# Reading a nanobody interface on a phage tail assembly chaperone

A lysine near the C-terminal end of the target sets a positive charge among phenylalanine, isoleucine and leucine side chains. The target is a tail assembly chaperone from an uncultured Caudovirales phage, and the binder is a 117-residue nanobody.

Target sequence: MNIIFGKENIKQDNKYIVLELDTIRFQPTNKKVTAYCVVEQVPILDMPKVDSMRSLHENLLINYRKRDWNFCEQALEHLQGFWGSELDTYYSDLRTRIETYQEKAPEGEWDGCIEKSLSFT

Starting nanobody: EVQLVESGGGLVQTGGSLRLSCTASGSSLIFIAMGWYRQVPGTQYELVAGILVDGTTKYEDSVKGRFTISRDNAKNTLYLQMNSLKPEDTGMYYCAGEELFGGKESWGQGTQVTVSS

Computed backbone of the complex, before any changes:
């Protein structure tokens, strides 16, 4: 399971599942880079469940951008542990962000992007 | 856990060159930002050069034009090419990276750069 930045860097191959993660907006340029997780297809025996969980992951992202936190929490409950590895880290990080947003909604024209500048500290 | 290991430091004369390397071990390269920091003992850490995952770079004014930061994703390695070195470049150089998830920062143990007159 690998994380790749930028869709153009993803090798097209039927044995891999590609799951979108976060989009990072870099300041001051406003350039965006989207991270993806590439998952090797295992096990093949569960293809209907795999397809269902791919769709749930996609709907998680759609509803996250709509600020539908209830949908996101229910989706994360089913997704946690399914893919494993970096996906579990992503889902845990997203859950923490959602808990914060349930107490204080994102301000302004928030589009779901992670904001990052060249300053590390 | 990801570990960062620096190498390439040493003693060099004024006007010389060094190439620092920083290799990440553990998982794949997942940093959205990486950089080189330096410290002279008794001073604060300062960012020498940084690079974002989109290729954007930033340099401290005193090293601009002399130092070049780059990364090689195939080798999971960050570089700092240091040219036209001056005695004021002397210090401990640290590699640092910010991970995609949770804003976690990783730091190396440092490599000494000493520039003699």
């Amino acid at each position: 399971m690998n994380i790749i930045f930028g869709k153009e860097n993803i090798k097209q191959d039927n044995k891999y599942i590609v799951l979108e993660l976060d989009t990072i907006r870099f300041q001051p340029t406003n350039k965006k880079v989207t991270a993806y997780c590439v998952v090797e297809q295992v096990p093949i025996l569960d293809m209907p469940k795999v397809d269902s969980m791919r769709s749930l992951h996609e709907n998680l992202l759609i509803n996250y951008r709509k600020r539908d936190w209830n949908f996101c929490e229910q989706a994360l409950e089913h997704l946690q542990g399914f893919w494993g590895s970096e996906l579990d880290t992503y889902y845990s990080d997203l859950r923490t962000r959602i808990e914060t947003y349930q107490e204080k909604a994102p301000e302004g024209e928030w589009d779901g992007c992670i904001e990052k500048s060249l300053s590390f500290t | 856990e990801v570990q960062l290991v620096e190498s390439g430091g040493g003693l060099v004369q004024t006007g010389g060159s060094l190439r620092l390397s920083c290799t990440a071990s553990g998982s794949s390269l997942i940093f959205i930002a990486m950089g080189w920091y330096r410290q002279v003992p008794g001073t604060q850490y300062e960012l020498v050069a940084g690079i974002l995952v989109d290729g954007t770079t930033k340099y401290e004014d005193s090293v601009k034009g002399r130092f070049t930061i780059s990364r090689d994703n195939a080798k999971n390695t960050l570089y700092l090419q240091m040219n036209s070195l001056k005695p004021e470049d002397t210090g401990m150089y640290y590699c640092a990276g910010e991970e995609l998830f949770g804003g976690k920062e990783s730091w190396g143990q440092g490599t000494q750069v000493t520039v003699s007159s």

Every structure and outcome here is computed by a prediction model, and none is measured in an experiment. Numbering runs sequentially along each chain and follows no antibody scheme.

In the starting model, that lysine, target K116, forms a salt bridge with binder E98. The binder's CDR1 loop lies against target I3, F5 and K116, while CDR2 covers target F5, F26, V33 and L118. CDR3 reaches from the target's strands to its helix residues T89, Y90 and D93, and framework residues meet target F120. Each design is made from the parent sequence, meaning the best so far, and compared with it. Substitutions always refer to the binder.

## The strand surface and the neighboring helix

Engagement of the target by the I32F/I51S design is predicted to fall sharply. In the parent sequence, I32 of CDR1 rests on target F5 and K116, while I51 of CDR2 only grazes target F120. The variant cannot be placed reliably on the target, so there are no new contacts to read. Phenylalanine may crowd the interface, or serine may deprive CDR2 of hydrophobic support, but the two effects cannot be separated.

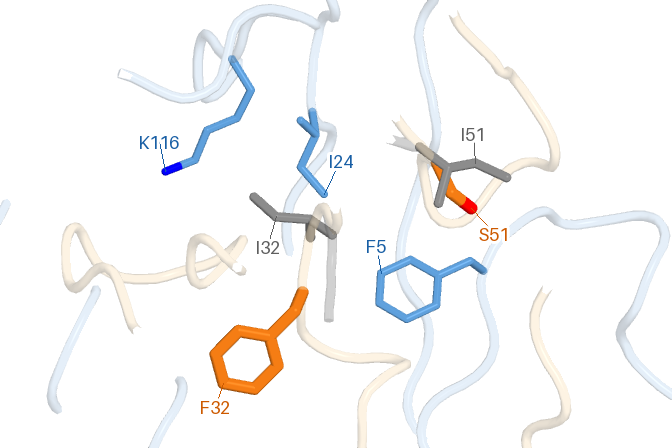
Binder I32F/I51S near target F5, I24 and K116, with old side chains in gray, new ones in orange and target residues in blue. Here and below, any dashes link polar atoms that lie close in one sampled model; the discussion ignores those that don't recur across predictions.

Following S28G/F101I, the target is expected to be bound far better than by the parent sequence. Binder F101, in CDR3, lies against target I3, T89, Y90 and D93. Isoleucine keeps I3, T89 and Y90, leaves D93, and reaches target L21 and E86. In CDR1, glycine gives up the faint contact of S28 with target I3, and elsewhere binder D54 gains a hydrogen bond to target T29. A compact, branched side chain may fit between strand and helix better than a flat ring, although the glycine could also contribute. Both substitutions are carried forward.

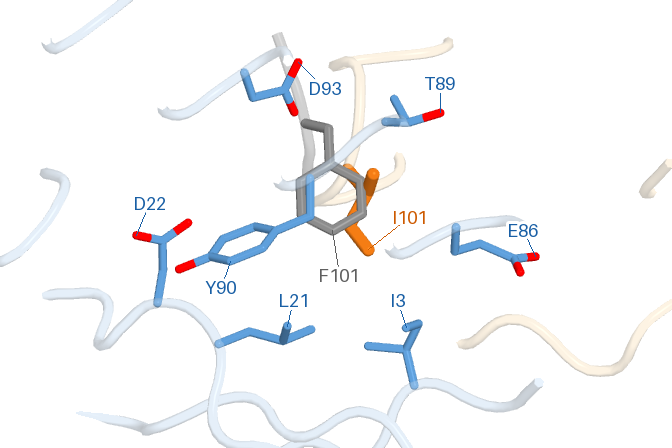
Binder F101I among target I3, L21, E86, T89, Y90 and D93.

Carrying T56N/I101M, the binder is predicted to bind the target less readily. Methionine retains target I3, E86, T89 and Y90 but loses L21, and binder I32 slips off target I24 and F26. CDR2 position 56 stays at the margin with either residue. Since methionine is also nonpolar, the result suggests that shape matters at 101, though the asparagine may share the blame. The parent sequence stands.

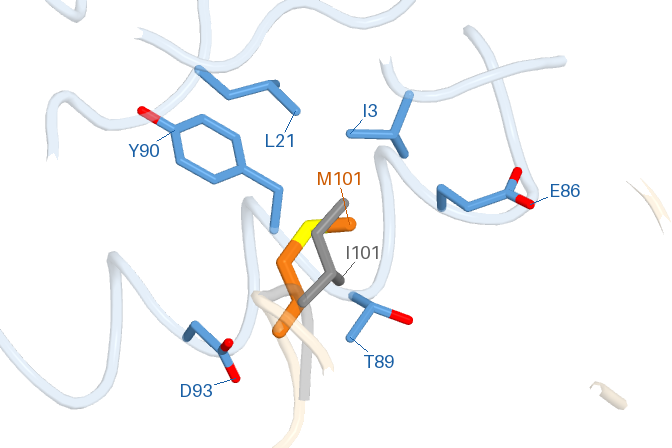
Binder I101M with target I3, L21, E86, T89 and Y90.

The I30T/D54E design shows improved binding in the prediction. At CDR1 position 30, threonine brushes target I3 and F5 as isoleucine does in the parent sequence. At CDR2 position 54, glutamate preserves the packing against target F26 and the hydrogen bond to target T29. These unchanged contacts do not explain the gain. Both substitutions join the parent sequence.

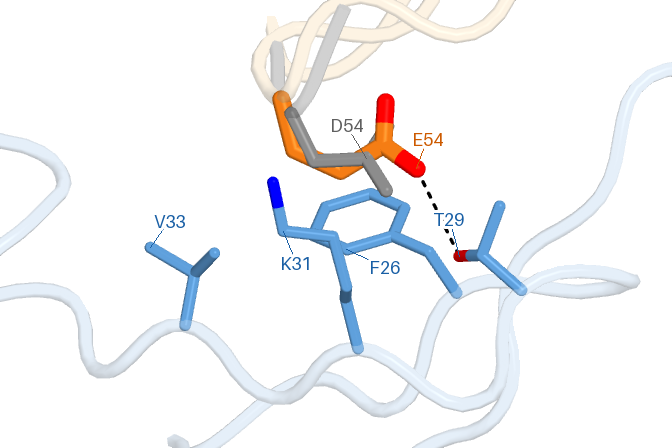
Binder D54E beside target F26, T29, K31 and V33.

Put simply, L100R makes the modelled binder hold the target far less tightly. Binder L100, in CDR3, sits on target F5 and I24, and with arginine there the model finds no dependable arrangement of the complex. This is a single substitution, so the loss belongs to it. The likely reason is the cost of pushing a charged group, which prefers water, onto a hydrophobic patch. Leucine stays.

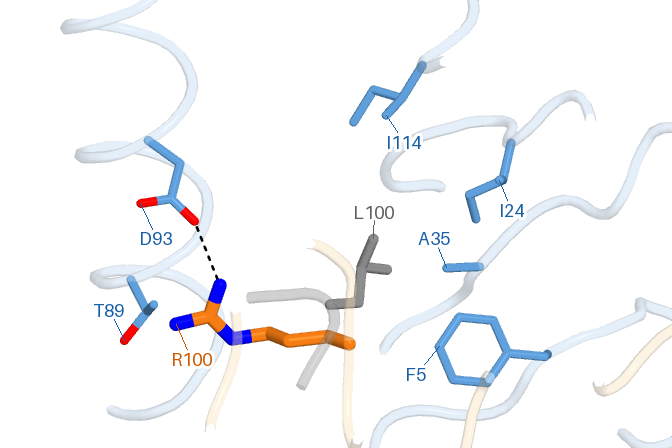
Binder L100R with target F5, I24, A35, T89, D93 and I114.

## The target's C-terminal tail and the interface rim

L52I, when placed in the parent sequence, shifts predicted binding strongly for the worse. Binder L52, in CDR2, touches target F26, K116, S117 and L118. Isoleucine keeps F26 and L118 but trades K116 and S117 for target F120. Binder I32 also loses target I24 and F26, and binder K58 loses target L118. A new hydrogen bond from binder Y37 to the target F120 backbone and packing of binder T56 against target L118 do not compensate. The two side chains are isomers, so branching closer to the backbone appears sufficient to disturb the fit, and leucine is retained.

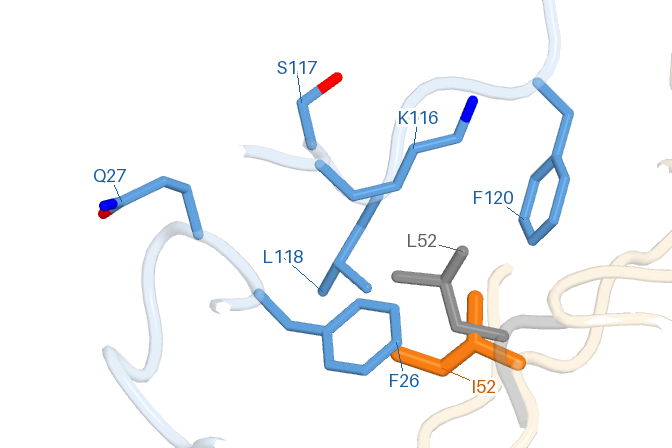
Binder L52I beside target F26, K116, S117, L118 and F120.

Engagement of the target by the G50R/Y59D design is predicted to wane. Both positions lie in CDR2. Glycine scarcely reaches target L118, whereas arginine leans on target L118 and F120 but brings its positive charge close to target K116. Aspartate drops the light contact of Y59 with target F120, and binder I101 loses target E86. Charge repulsion plausibly outweighs the extra packing, though removing the tyrosine may also cost something. Neither substitution is kept.

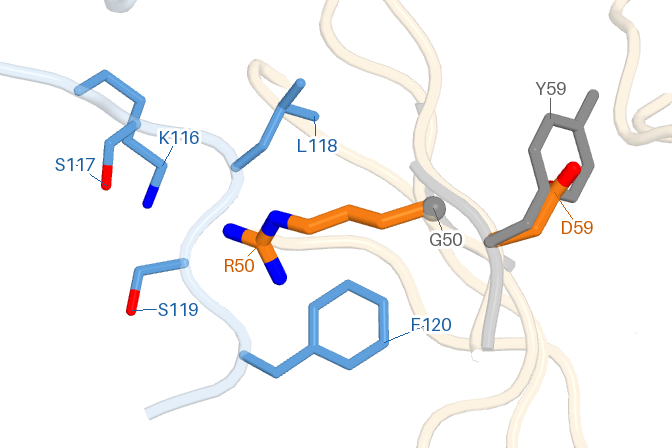
Binder G50R/Y59D along target K116, S117, L118, S119 and F120.

Following L29Y/F31Y, the target is expected to be bound about as well as by the parent sequence. Before and after, CDR1 position 29 skims target I3 and position 31 skims target F5. The tyrosines seem to find no new partner for their rings or hydroxyl groups, and the parent sequence stays as it is.

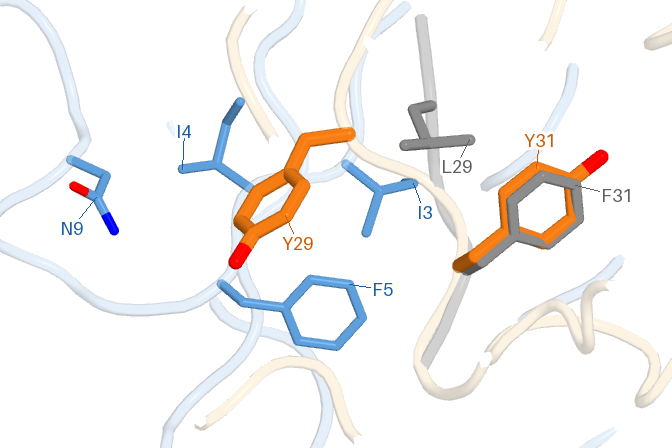
Binder L29Y/F31Y near target I3, I4, F5 and N9.

Carrying T57K, the binder is predicted to bind the target much as before. Threonine and lysine at this CDR2 position both make only glancing contact with target L118. The added charge probably remains in solvent, where it would have little effect. It is not adopted.

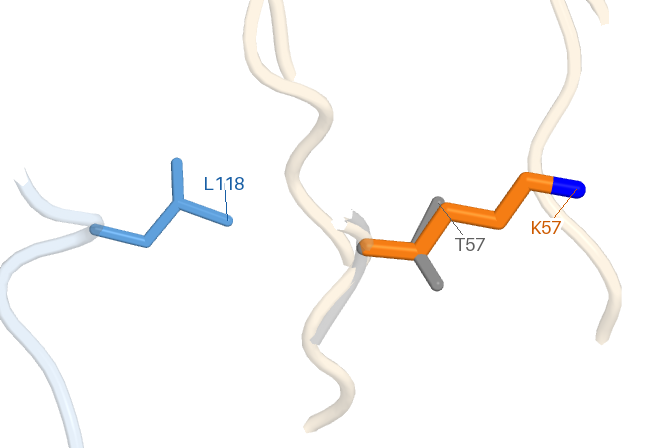
Binder T57K near target L118.

## The hydrophobic patch and its flanks

The E54I/L100W design shows reduced binding in the prediction. Isoleucine at 54 gives up the hydrogen bond to target T29 and lies against target F26, K31 and V33. Tryptophan at 100 keeps target F5, loses I24, and spreads onto target L21, D22, A35 and Y90. The binder shifts as a whole: its L52 leaves target K116 and S117, and its I101 exchanges target I3 for D93. The large ring may be displacing the binder, though the lost hydrogen bond could matter too. New contacts can come at the price of existing ones, and this design is set aside.

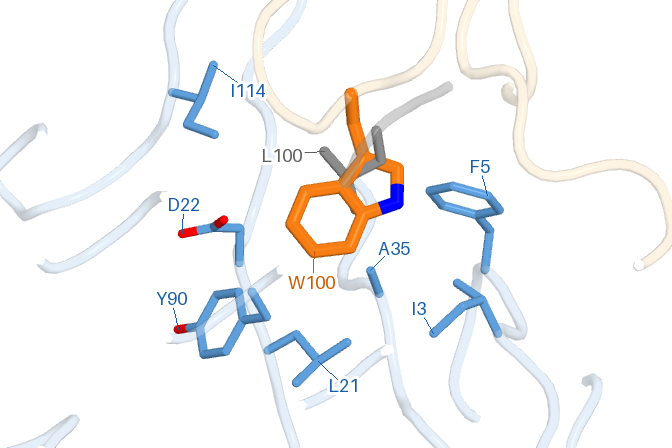
Binder L100W among target F5, L21, D22, A35 and Y90.

In short, L52Y makes the modelled binder stick less tightly. Tyrosine retains leucine's partners, adds target F120, and forms hydrogen bonds to the backbone of target S117, L118 and S119. Binder A33 and T56 also gain packing along this tail. Yet, as with L52I, binder I32 loses target I24 and F26, and binder K58 loses target L118. Both replacements suggest that leucine suits position 52 because it lets its neighbors stay seated, and it remains in the parent sequence.

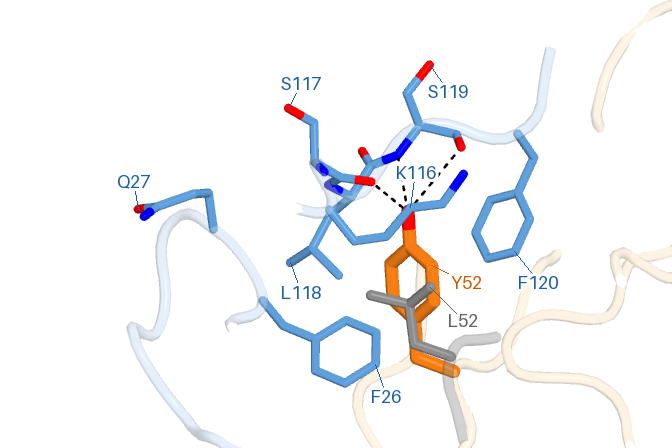
Binder L52Y with target F26, K116, S117, L118, S119 and F120.

K58P/G102R, introduced into the parent sequence, moves predicted binding far in the unfavorable direction. Proline in CDR2 touches target L118 and F120 just as lysine does. Arginine in CDR3 preserves glycine's backbone hydrogen bond to target D93 and adds contact with target T89. The losses appear elsewhere, as binder I32 leaves target F26 and binder L52 leaves target K116 and S117. Adding proline and removing glycine both restrict the backbone, so either could alter how the loops sit. Neither is carried forward.

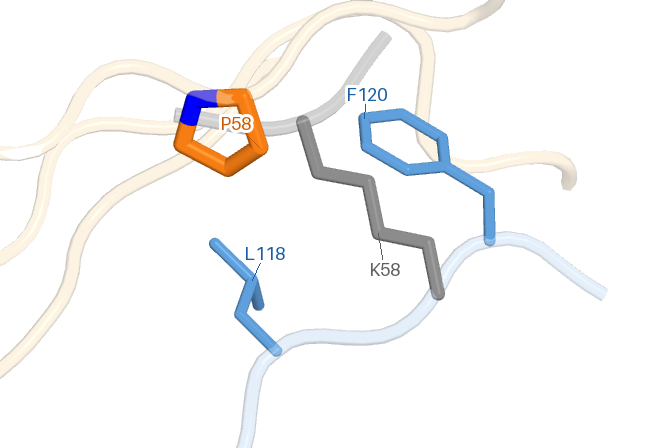
Binder K58P beside target L118 and F120.

Engagement of the target by the I32L/V53A design is computed to weaken. Leucine at 32 meets the same target residues as isoleucine: F5, I24, F26 and K116. In CDR2, valine at 53 spans target F5 and F26, whereas alanine reaches only F5. Reduced coverage of F26 is the visible explanation, but a subtler misfit of leucine cannot be excluded. The parent sequence is unchanged.

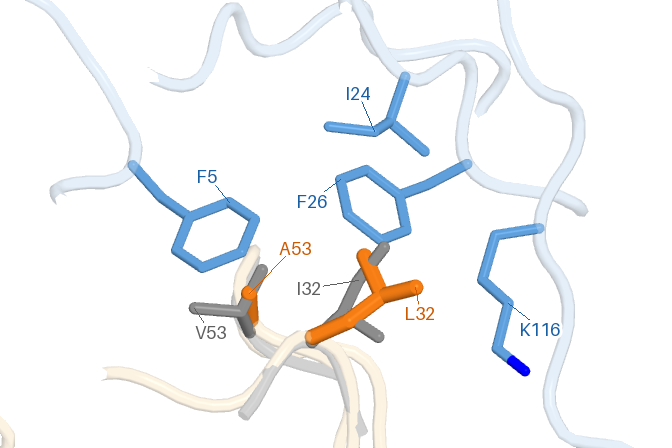
Binder I32L/V53A with target F5, I24, F26 and K116.

## The helix side and the edges of the site

Following I51Y/I101N, the target is expected to be bound far worse than by the parent sequence. Asparagine at 101 touches target T89 and D93, abandoning target I3, L21, E86 and Y90. Position 51 merely swaps a faint contact with target L118 for one with F120. Binder A33 and Y37 gain target F120 as binder K58 loses it, and binder I32 loses target F26. A small polar amide is probably a poor match for the largely nonpolar pocket at 101, although the tyrosine may also disturb CDR2. Both substitutions are dropped.

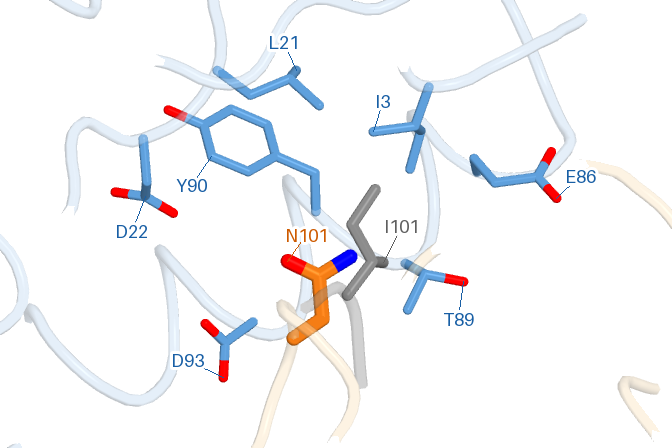
Binder I101N among target I3, L21, E86, T89, Y90 and D93.

Carrying T57Y, the binder is predicted to bind about as readily as before. Tyrosine, like threonine and lysine, only grazes target L118. Tolerance of both a charge and a ring suggests that this side chain contributes little to the interface. Threonine stays.

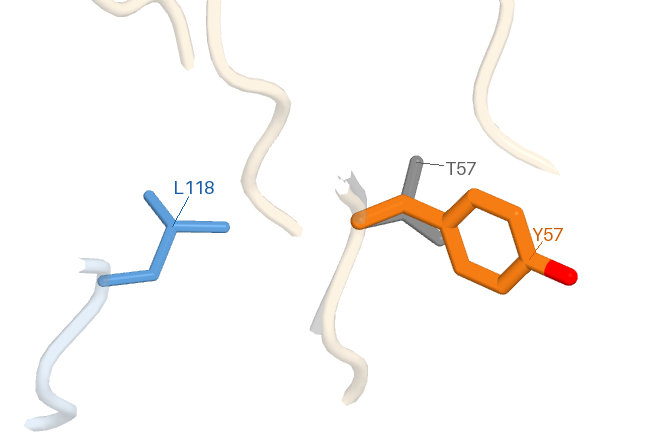
Binder T57Y near target L118.

The L29S design shows improved predicted binding to the target. Leucine at this CDR1 position hardly meets target I3, but serine settles against it and forms a hydrogen bond to its backbone. Binder T30 also gains a backbone-to-backbone hydrogen bond with target I3. A small hydroxyl side chain apparently lets the loop approach the target strand in a way that the bulkier leucine and tyrosine do not. The substitution is kept.

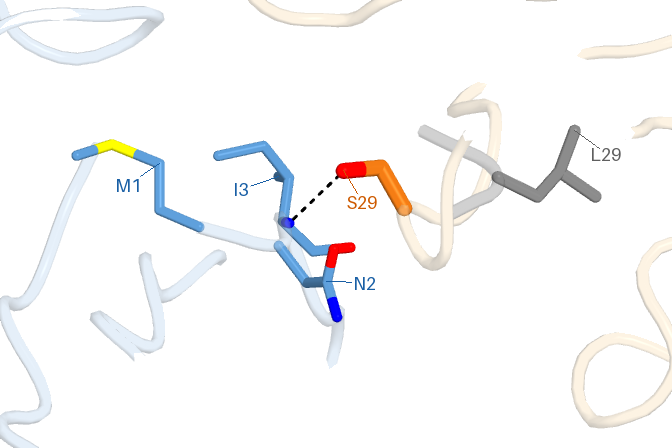
Binder L29S beside target M1, N2 and I3.

## The whole interface

The best design overall is S28G/L29S/I30T/D54E/F101I. It is predicted to bind far better than the starting nanobody, and its interface is modelled with confidence.

Final sequence: EVQLVESGGGLVQTGGSLRLSCTASGSGSTFIAMGWYRQVPGTQYELVAGILVEGTTKYEDSVKGRFTISRDNAKNTLYLQMNSLKPEDTGMYYCAGEELIGGKESWGQGTQVTVSS

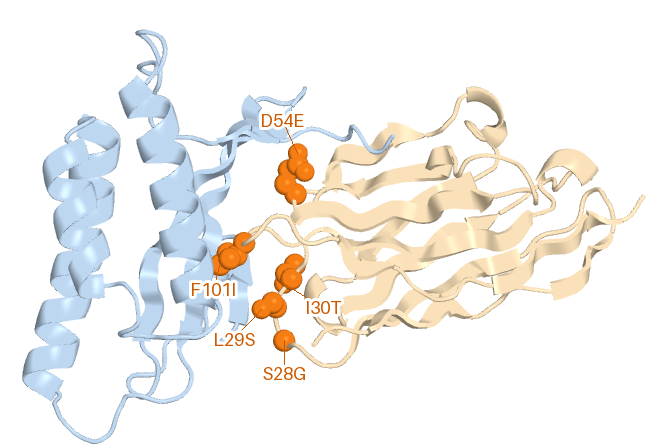
The whole final complex, with the target in pale blue, the binder in pale orange and the side chains that differ from the start as orange spheres.

The predictions favor a binder that covers target F5, I24 and F26 with medium-sized aliphatic side chains, here I32, L52, V53 and L100. They also favor isoleucine at binder 101, between target I3 and the helix bearing T89 and Y90. The evidence is most direct for the leucines at 52 and 100 and the serine at 29, where substitutions appear alone.

Around this center, the favored design makes polar contacts. Small residues at binder 28 to 30 form hydrogen bonds with target N2 and I3, binder E98 pairs with target K116, and the backbone of binder G102 bonds to target D93. Binder E54 lies against target F26 and K31, while binder K58 and L47 meet target L118 and F120, respectively. Binder positions 31 and 57 tolerate the replacements tried.

The predictions argue against a positive charge at binder 100 and against altered branching or added bulk at 52. Less certainly, because the substitutions come in pairs, they disfavor large rings at 32 or 100, a shortened side chain at 53, a polar residue at 101, a positive charge beside target K116, and backbone restrictions at 58 or 102. On this target, an added contact appears worthwhile only when the central packing stays in place.